Editing a minibinder against a P-II family nitrogen regulator

The target was a P-II family nitrogen regulator from Bacteroidota.

Target sequence: MRFKLIVVTVKKDLTEKVIDTAKEAGATGATIIPGRGIGGEDRKTFFGLTIEGPTDVVLFLVEEHCVRRIFEAFEKHCNIREPGVGMALTLPVDEVVGIADQIDKFKDQARDQYL

Starting binder sequence: GAFINVRVSSSLNPEVARKAREFLRSLRELALAKGEAEREEKMADFQKKLAELLEALDGADEPDVEVLFFASDH

All structures here were predicted, and every binding outcome was inferred from them rather than measured.

1. The first candidate changed binder Phe46 to Tyr, Phe69 to Met and Phe70 to Tyr, and was predicted to bind better than the starting design. In the second helix, Tyr46 still lay against target Val57 and added a hydrogen bond to target Thr9, a plausible benefit of its hydroxyl. In the final loop, Met69 kept target Met87 but left Phe47 and Leu49. Tyr70 gave up a hydrophobic pocket around target Val8 and Phe74 for target Arg81, Glu82 and Pro83. No edit could be credited alone, and all were carried into the parent sequence, meaning the best design so far.

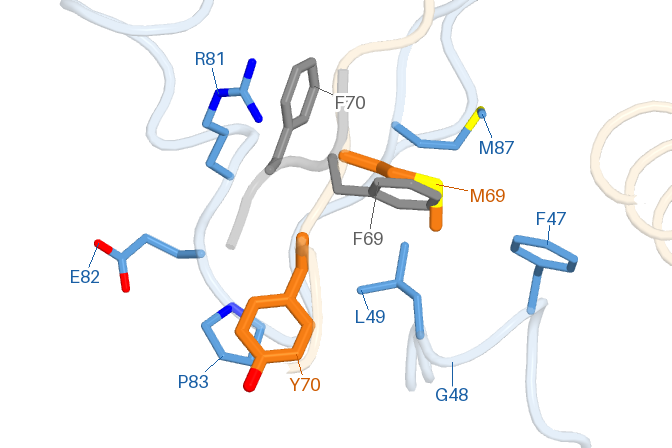
Phe70 to Tyr and Phe69 to Met near target Phe47, Arg81, Pro83 and Met87, with the old binder laid onto the new pose (old side chains gray, new ones orange, target residues blue). In every panel, a dashed line is a polar contact in that particular model; some don't hold up in repeat predictions, and the text doesn't count them.

2. When Phe3 to Ala, Met43 to Phe and Ser72 to Ala entered the parent sequence, predicted binding improved. Phe43, in the second helix, retained methionine's contacts with target Gly35, Arg36 and Thr55 and also reached Thr9. Neither loop position held the target firmly before or after, so the ring's broader surface was the likeliest explanation. All three edits were kept.

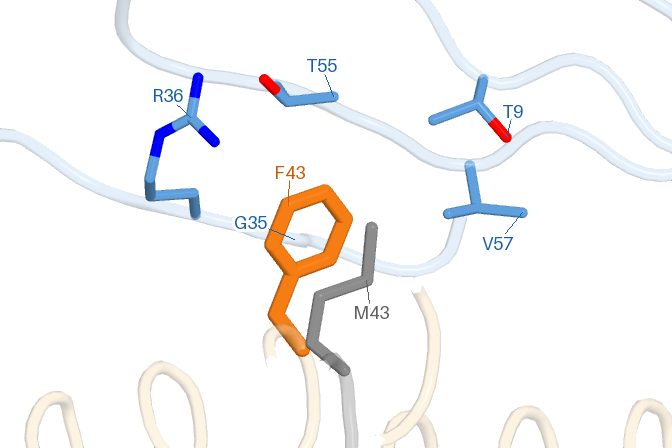
Met43 to Phe beside target Thr9, Gly35, Arg36, Thr55 and Val57.

3. A candidate with Gly1 to Ser, Ile4 to Leu, Phe43 to Tyr and Asp45 to Glu was built from the parent sequence, and was modelled as the stronger binder. Ser1 gained hydrogen bonds to target Thr31 and Asp112, while Leu4 reached beyond target Leu59 to Ile33 and Phe106. Tyr43 preserved the ring's packing and hydrogen-bonded to target Thr55. Position 45 had no lasting contact in either form. Any of the gains may have helped, and this candidate became the parent sequence.

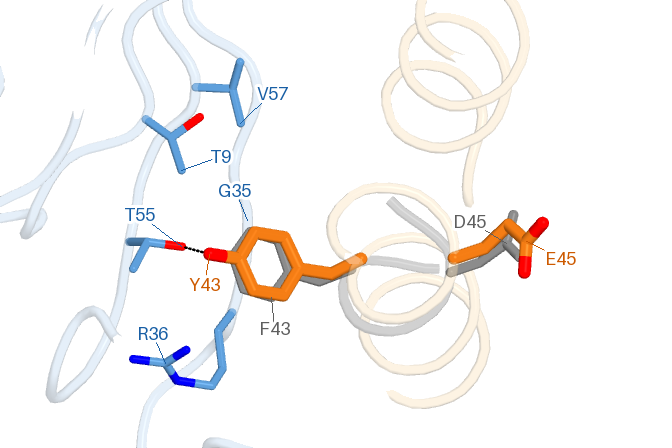
Phe43 to Tyr and Asp45 to Glu, with target Thr9, Gly35, Arg36 and Thr55.

4. Introduced together, Leu12 to Phe, Lys34 to Arg, Ala51 to Met and Leu68 to Ile were a large predicted setback. The complex could not be modelled reliably, leaving no new contacts to inspect. In the parent sequence, Leu12 rested on target Pro92 and Ala51 on target Phe46, so larger side chains might have crowded those sites. The edits were dropped.

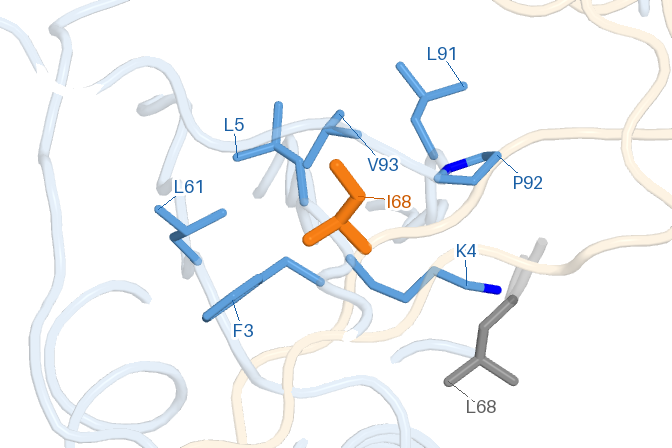
Leu68 to Ile, with the candidate laid onto the earlier pose and target Lys4, Leu61, Leu91 and Pro92 drawn.

5. Against the parent sequence, Ala31 to Tyr, Glu55 to Gly and Leu68 to Met gave about the same predicted binding. Tyr31, in the first helix, met target Ile33 just as alanine had, while Gly55 lost the packing on target Phe46. In the second strand, Met68 reproduced leucine's contacts with target Phe71, Glu75, Ile80 and Arg81, suggesting that a flexible nonpolar chain could stand in there. The parent sequence was retained.

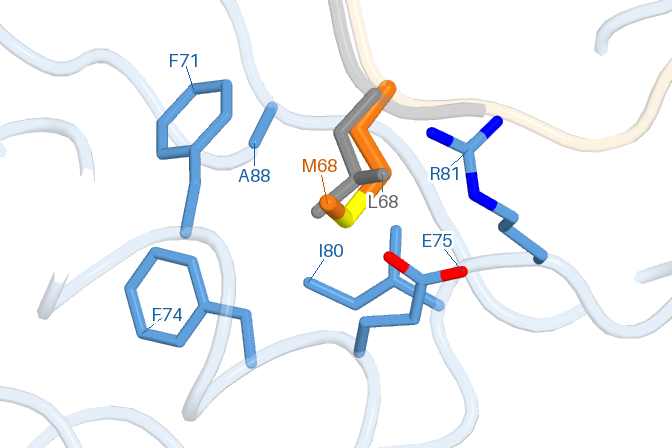
Leu68 to Met among target Phe71, Glu75, Ile80, Arg81 and Ala88.

6. When Ala20 to Phe, Ala31 to Gln and Leu68 to Met were introduced, predicted binding weakened. Phe20, in the first helix, added target Pro92 to the existing Leu91 contact, and positions 31 and 68 kept their partners. However, binder Leu4 lost target Ile33 and Phe106, and binder Val6 lost target Leu61. Since Met68 had just appeared in a neutral candidate, suspicion fell on the other two edits. None was kept.

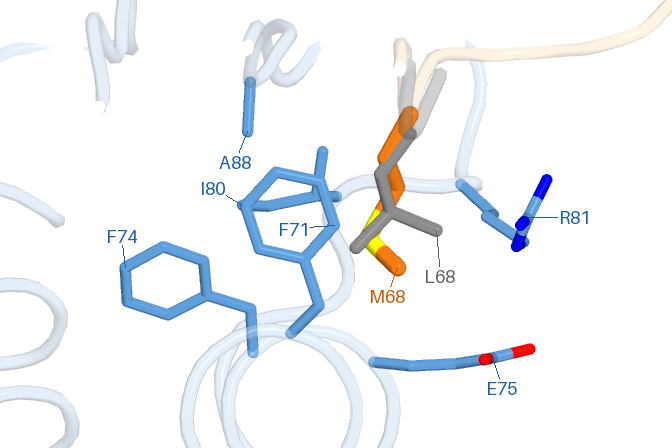
Leu68 to Met beside target Phe71, Phe74, Ile80 and Ala88.

7. The candidate carrying Val8 to Ile, Phe23 to Tyr, Ala31 to Ser and Val65 to Tyr was predicted to be neither stronger nor weaker than the parent sequence. Tyr23, in the first helix, occupied the same hydrophobic patch of target Val7, Leu89 and Leu91, and Ser31 stayed on target Ile33. Ile8 gained target Leu91 and Tyr65 gained target Pro92, but binder Leu4 and Val6 lost some packing. Gains and losses may have cancelled, and the edits were set aside.

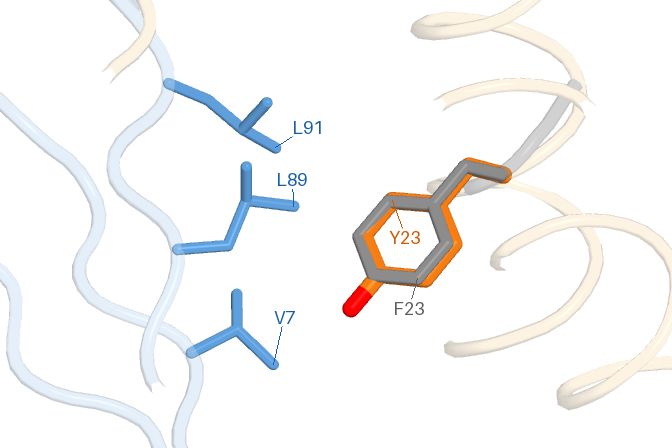
Phe23 to Tyr against target Val7, Leu89 and Leu91.

8. In this binder, Val6 to Met, Leu27 to Trp and Leu68 to Trp were a major setback for predicted binding. Met6 exchanged target Leu61 and Val93 for Leu5 and Leu59. Despite their size, Trp27 lost target Val57 and Trp68 lost target Ile80, while binder Ala3 and Leu4 came away from target Leu59. The rings may have been too bulky for sites that fitted leucine, and the parent sequence stood.

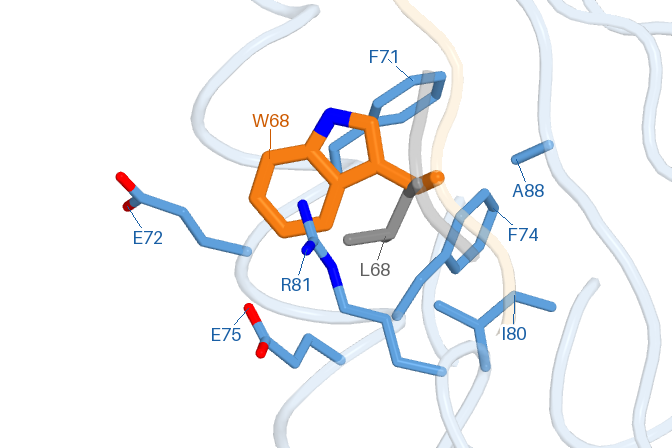
Leu68 to Trp near target Phe71, Glu75, Ile80 and Arg81.

9. Compared with the parent sequence, Ala3 to Gly, Arg7 to Thr, Val65 to Ala and Leu68 to Ile were roughly equivalent in computed binding. Gly3 and Ala65 only grazed the target. Thr7 lost target Val96 but kept its backbone hydrogen bond to target Asp94, which did not require arginine's side chain. Ile68 matched leucine's contacts, making it an unlikely sole cause of the result for candidate 4. Nothing was carried forward.

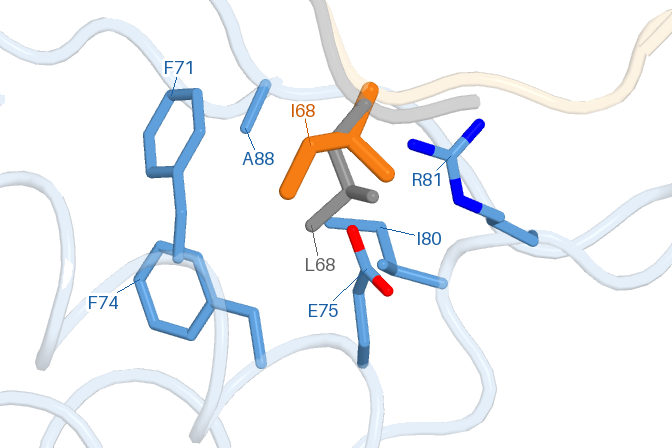
Leu68 to Ile among target Phe71, Glu75, Ile80, Arg81 and Ala88.

10. With Ala3 to Pro, Leu12 to Ile, Asp64 to Phe and Leu68 to Phe, predicted binding was greatly weakened. Pro3 left target Leu59, although Ile12 stayed on target Pro92. Phe64 lost the salt bridge to target Arg2 and the backbone hydrogen bonds to target Lys4 and Thr90. Phe68 lost target Glu75 and Ile80, again hinting that a ring fitted poorly there, though the other edits could have been responsible. The candidate was discarded.

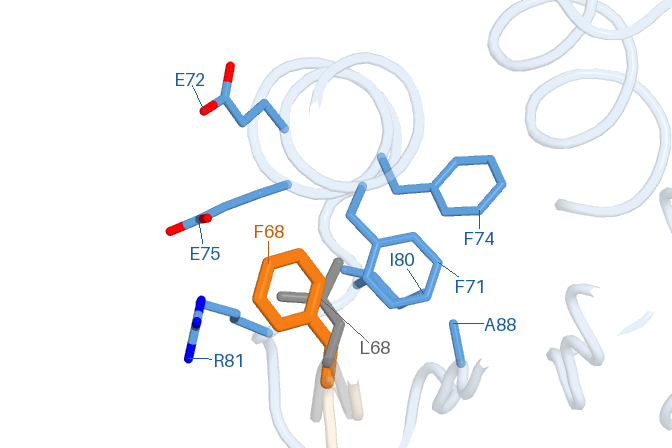
Leu68 to Phe near target Phe71, Glu75, Ile80 and Arg81.

11. A candidate with Leu50 to Thr, Leu53 to Lys and His74 to Asp was predicted to be a far weaker binder than the parent sequence. No trustworthy pose emerged. Leu50 had packed against target Met87 and Leu53 had skirted target Leu89 and Leu91, whereas His74 had no stable partner. Putting polarity and charge on this greasy face of the second helix could have disturbed either the interface or the binder's own fold. These edits were not kept.

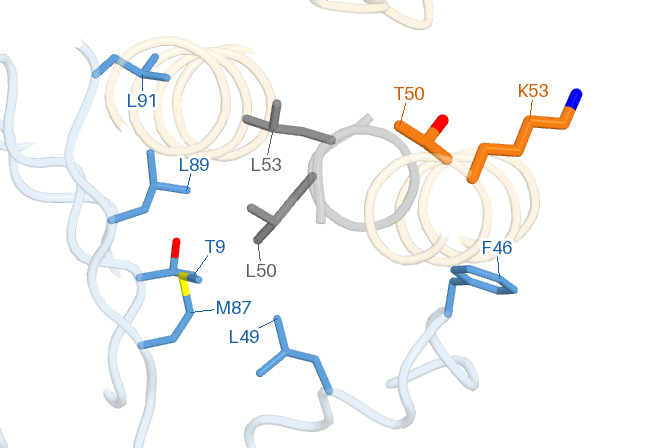
Leu50 to Thr and Leu53 to Lys, laid onto the earlier pose near target Met87, Leu89 and Leu91.

12. Taken together, Ala2 to Ser, Leu30 to Lys and Glu40 to Lys were a severe predicted setback. The binder again could not be placed with confidence. Ala2 and Glu40 had only brushed the target, but Leu30, in the first helix, had covered target Ile33. A charge beside that nonpolar side chain was a plausible, unproven cause. The parent sequence was unchanged.

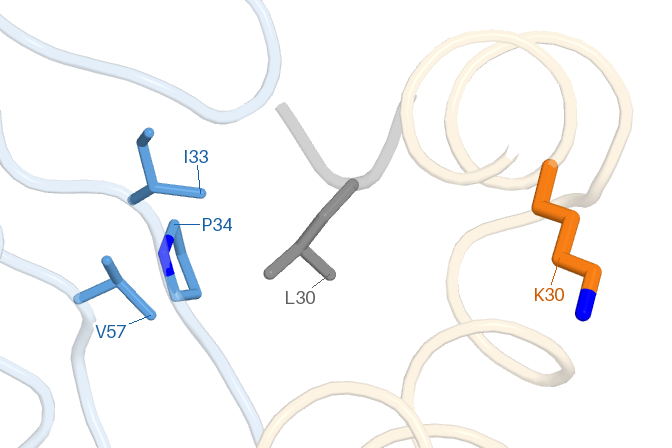
Leu30 to Lys, laid onto the earlier pose beside target Ile33, Pro34 and Val57.

13. Relative to the parent sequence, Arg7 to Thr, Leu32 to Ile and Asp64 to Ala came out about even in predicted binding. Thr7 and Ile32 preserved the earlier contacts. Ala64, in a loop, lost the salt bridge to target Arg2 and the hydrogen bond to target Thr90, but still met target Lys4 and Pro92. It also removed a negative charge from beside target Glu64, which may have offset the losses. The edits were not adopted.

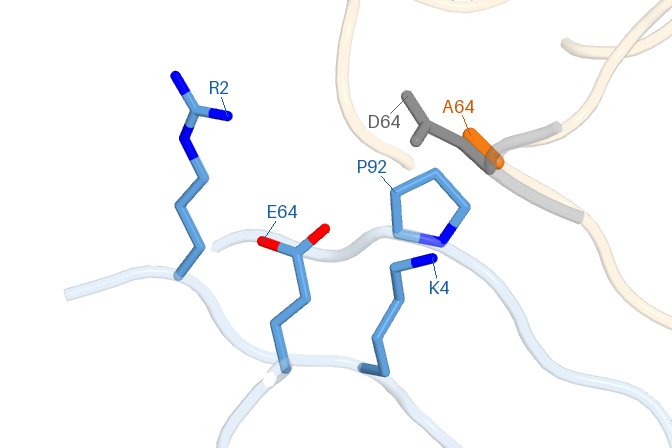
Asp64 to Ala with target Arg2, Lys4, Glu64 and Pro92.

14. When Ser11 to Ala, Glu55 to Ser and Asp64 to Thr were introduced, predicted binding was essentially unchanged. Position 11 had little contact to lose, and position 55 switched from target Phe46 to Phe47. Like alanine before it, Thr64 kept the backbone hydrogen bond to target Lys4 and the packing on target Pro92, further suggesting that the salt bridge was dispensable. The parent sequence remained in place.

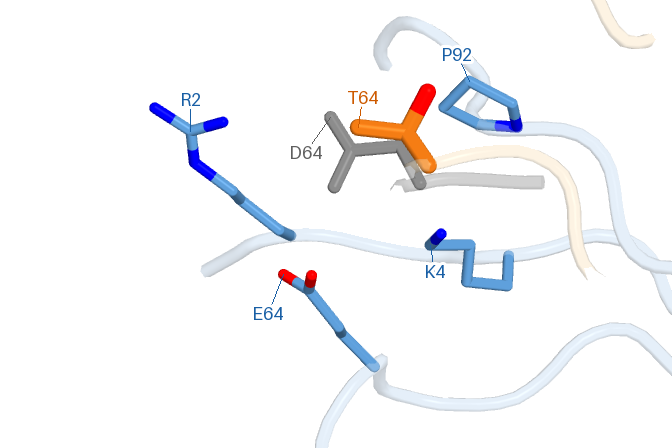
Asp64 to Thr with target Arg2, Lys4, Glu64 and Pro92.

15. The candidate built with Lys34 to Arg, Arg39 to Pro, Glu40 to Arg and Tyr70 to Phe was modelled as weaker than the parent sequence. Arg34 lost the salt bridge to target Asp108, and Arg40 remained peripheral. Pro39, a residue that often disrupts helices, lost the hydrogen bond to target Gly35. Phe70 returned to the pocket around target Val8 and Phe74, but the pose shifted and binder Ala3, Leu4 and Val6 lost packing. Refilling the pocket apparently did not compensate, and the edits were dropped.

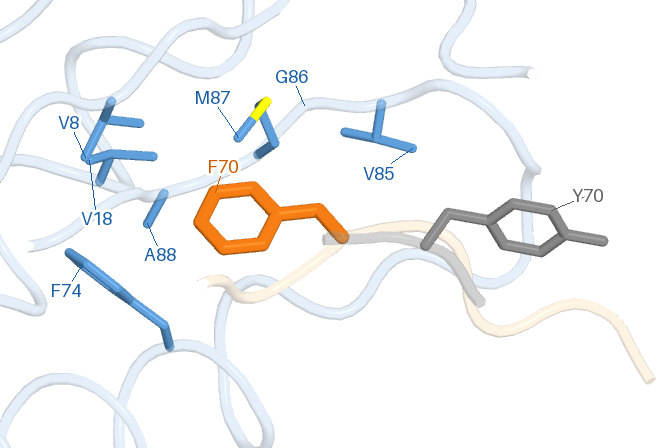
Tyr70 to Phe near target Val8, Phe74, Gly86 and Met87, with the old binder laid onto the new pose.

16. Introduced into the parent sequence, Arg7 to Tyr, Ser9 to Asn and Phe23 to Ala were a setback for predicted binding. Tyr7 added a backbone hydrogen bond to target Glu95, and Asn9 hydrogen-bonded to target Asp94. Ala23, however, no longer reached target Val7, Leu89 or Leu91, and the binder's N-terminal segment lost packing too. The lost hydrophobic cover probably outweighed the polar gains, and the edits were not kept.

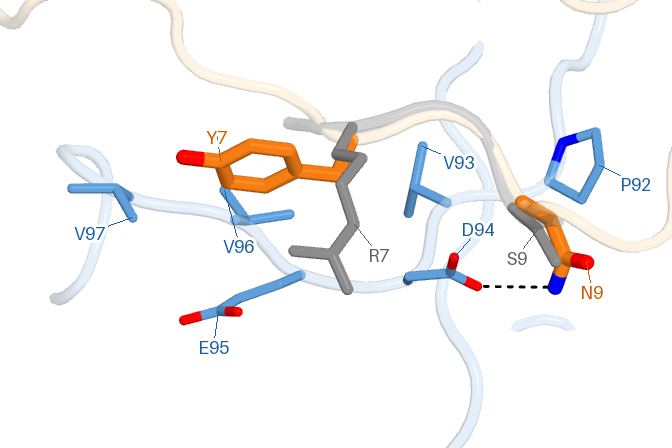
Arg7 to Tyr and Ser9 to Asn along target Pro92, Asp94, Glu95 and Val96.

The best design overall was candidate 3, which had a confidently modelled interface and was predicted to bind far better than the starting design.

Final binder sequence: SAALNVRVSSSLNPEVARKAREFLRSLRELALAKGEAEREEKYAEYQKKLAELLEALDGADEPDVEVLMYAADH

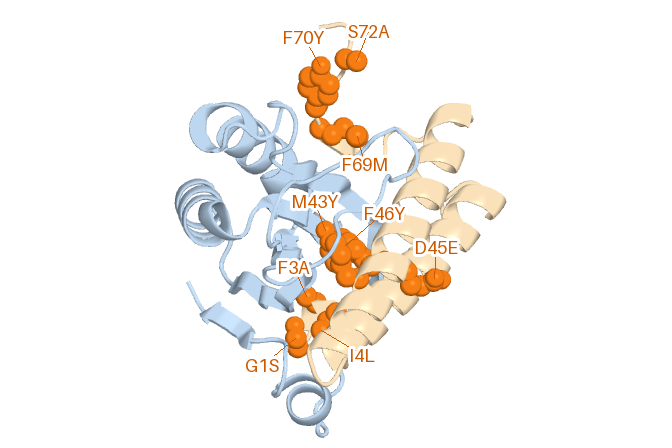
The whole final complex, with the target pale blue, the binder pale orange and side chains that differ from the start as orange spheres.

For this target, the predictions favored a binder that covered its hydrophobic strands. That meant an aromatic ring at binder position 23 over target Val7, Leu89 and Leu91, leucines at 4, 27 and 30 around target Ile33, and leucines at 50 and 54 on target Met87. Tyrosines at 43 and 46 combined packing with hydrogen bonds to target Thr55 and Thr9. Binder Ser1, Met69 and Tyr70 also belonged to improved candidates, although no edit was tested alone.

Backbone hydrogen bonds tied binder positions 7, 9, 66 and 68 to target Asp94, Pro92, Thr90 and Ala88. Position 68 accepted Leu, Met or Ile, and position 64 accepted Asp, Ala or Thr. The predictions disfavored combinations that put aromatic rings at 27, 64 or 68, charge or polarity at 30, 50 and 53, proline at 3 or 39, or alanine in place of the ring at 23.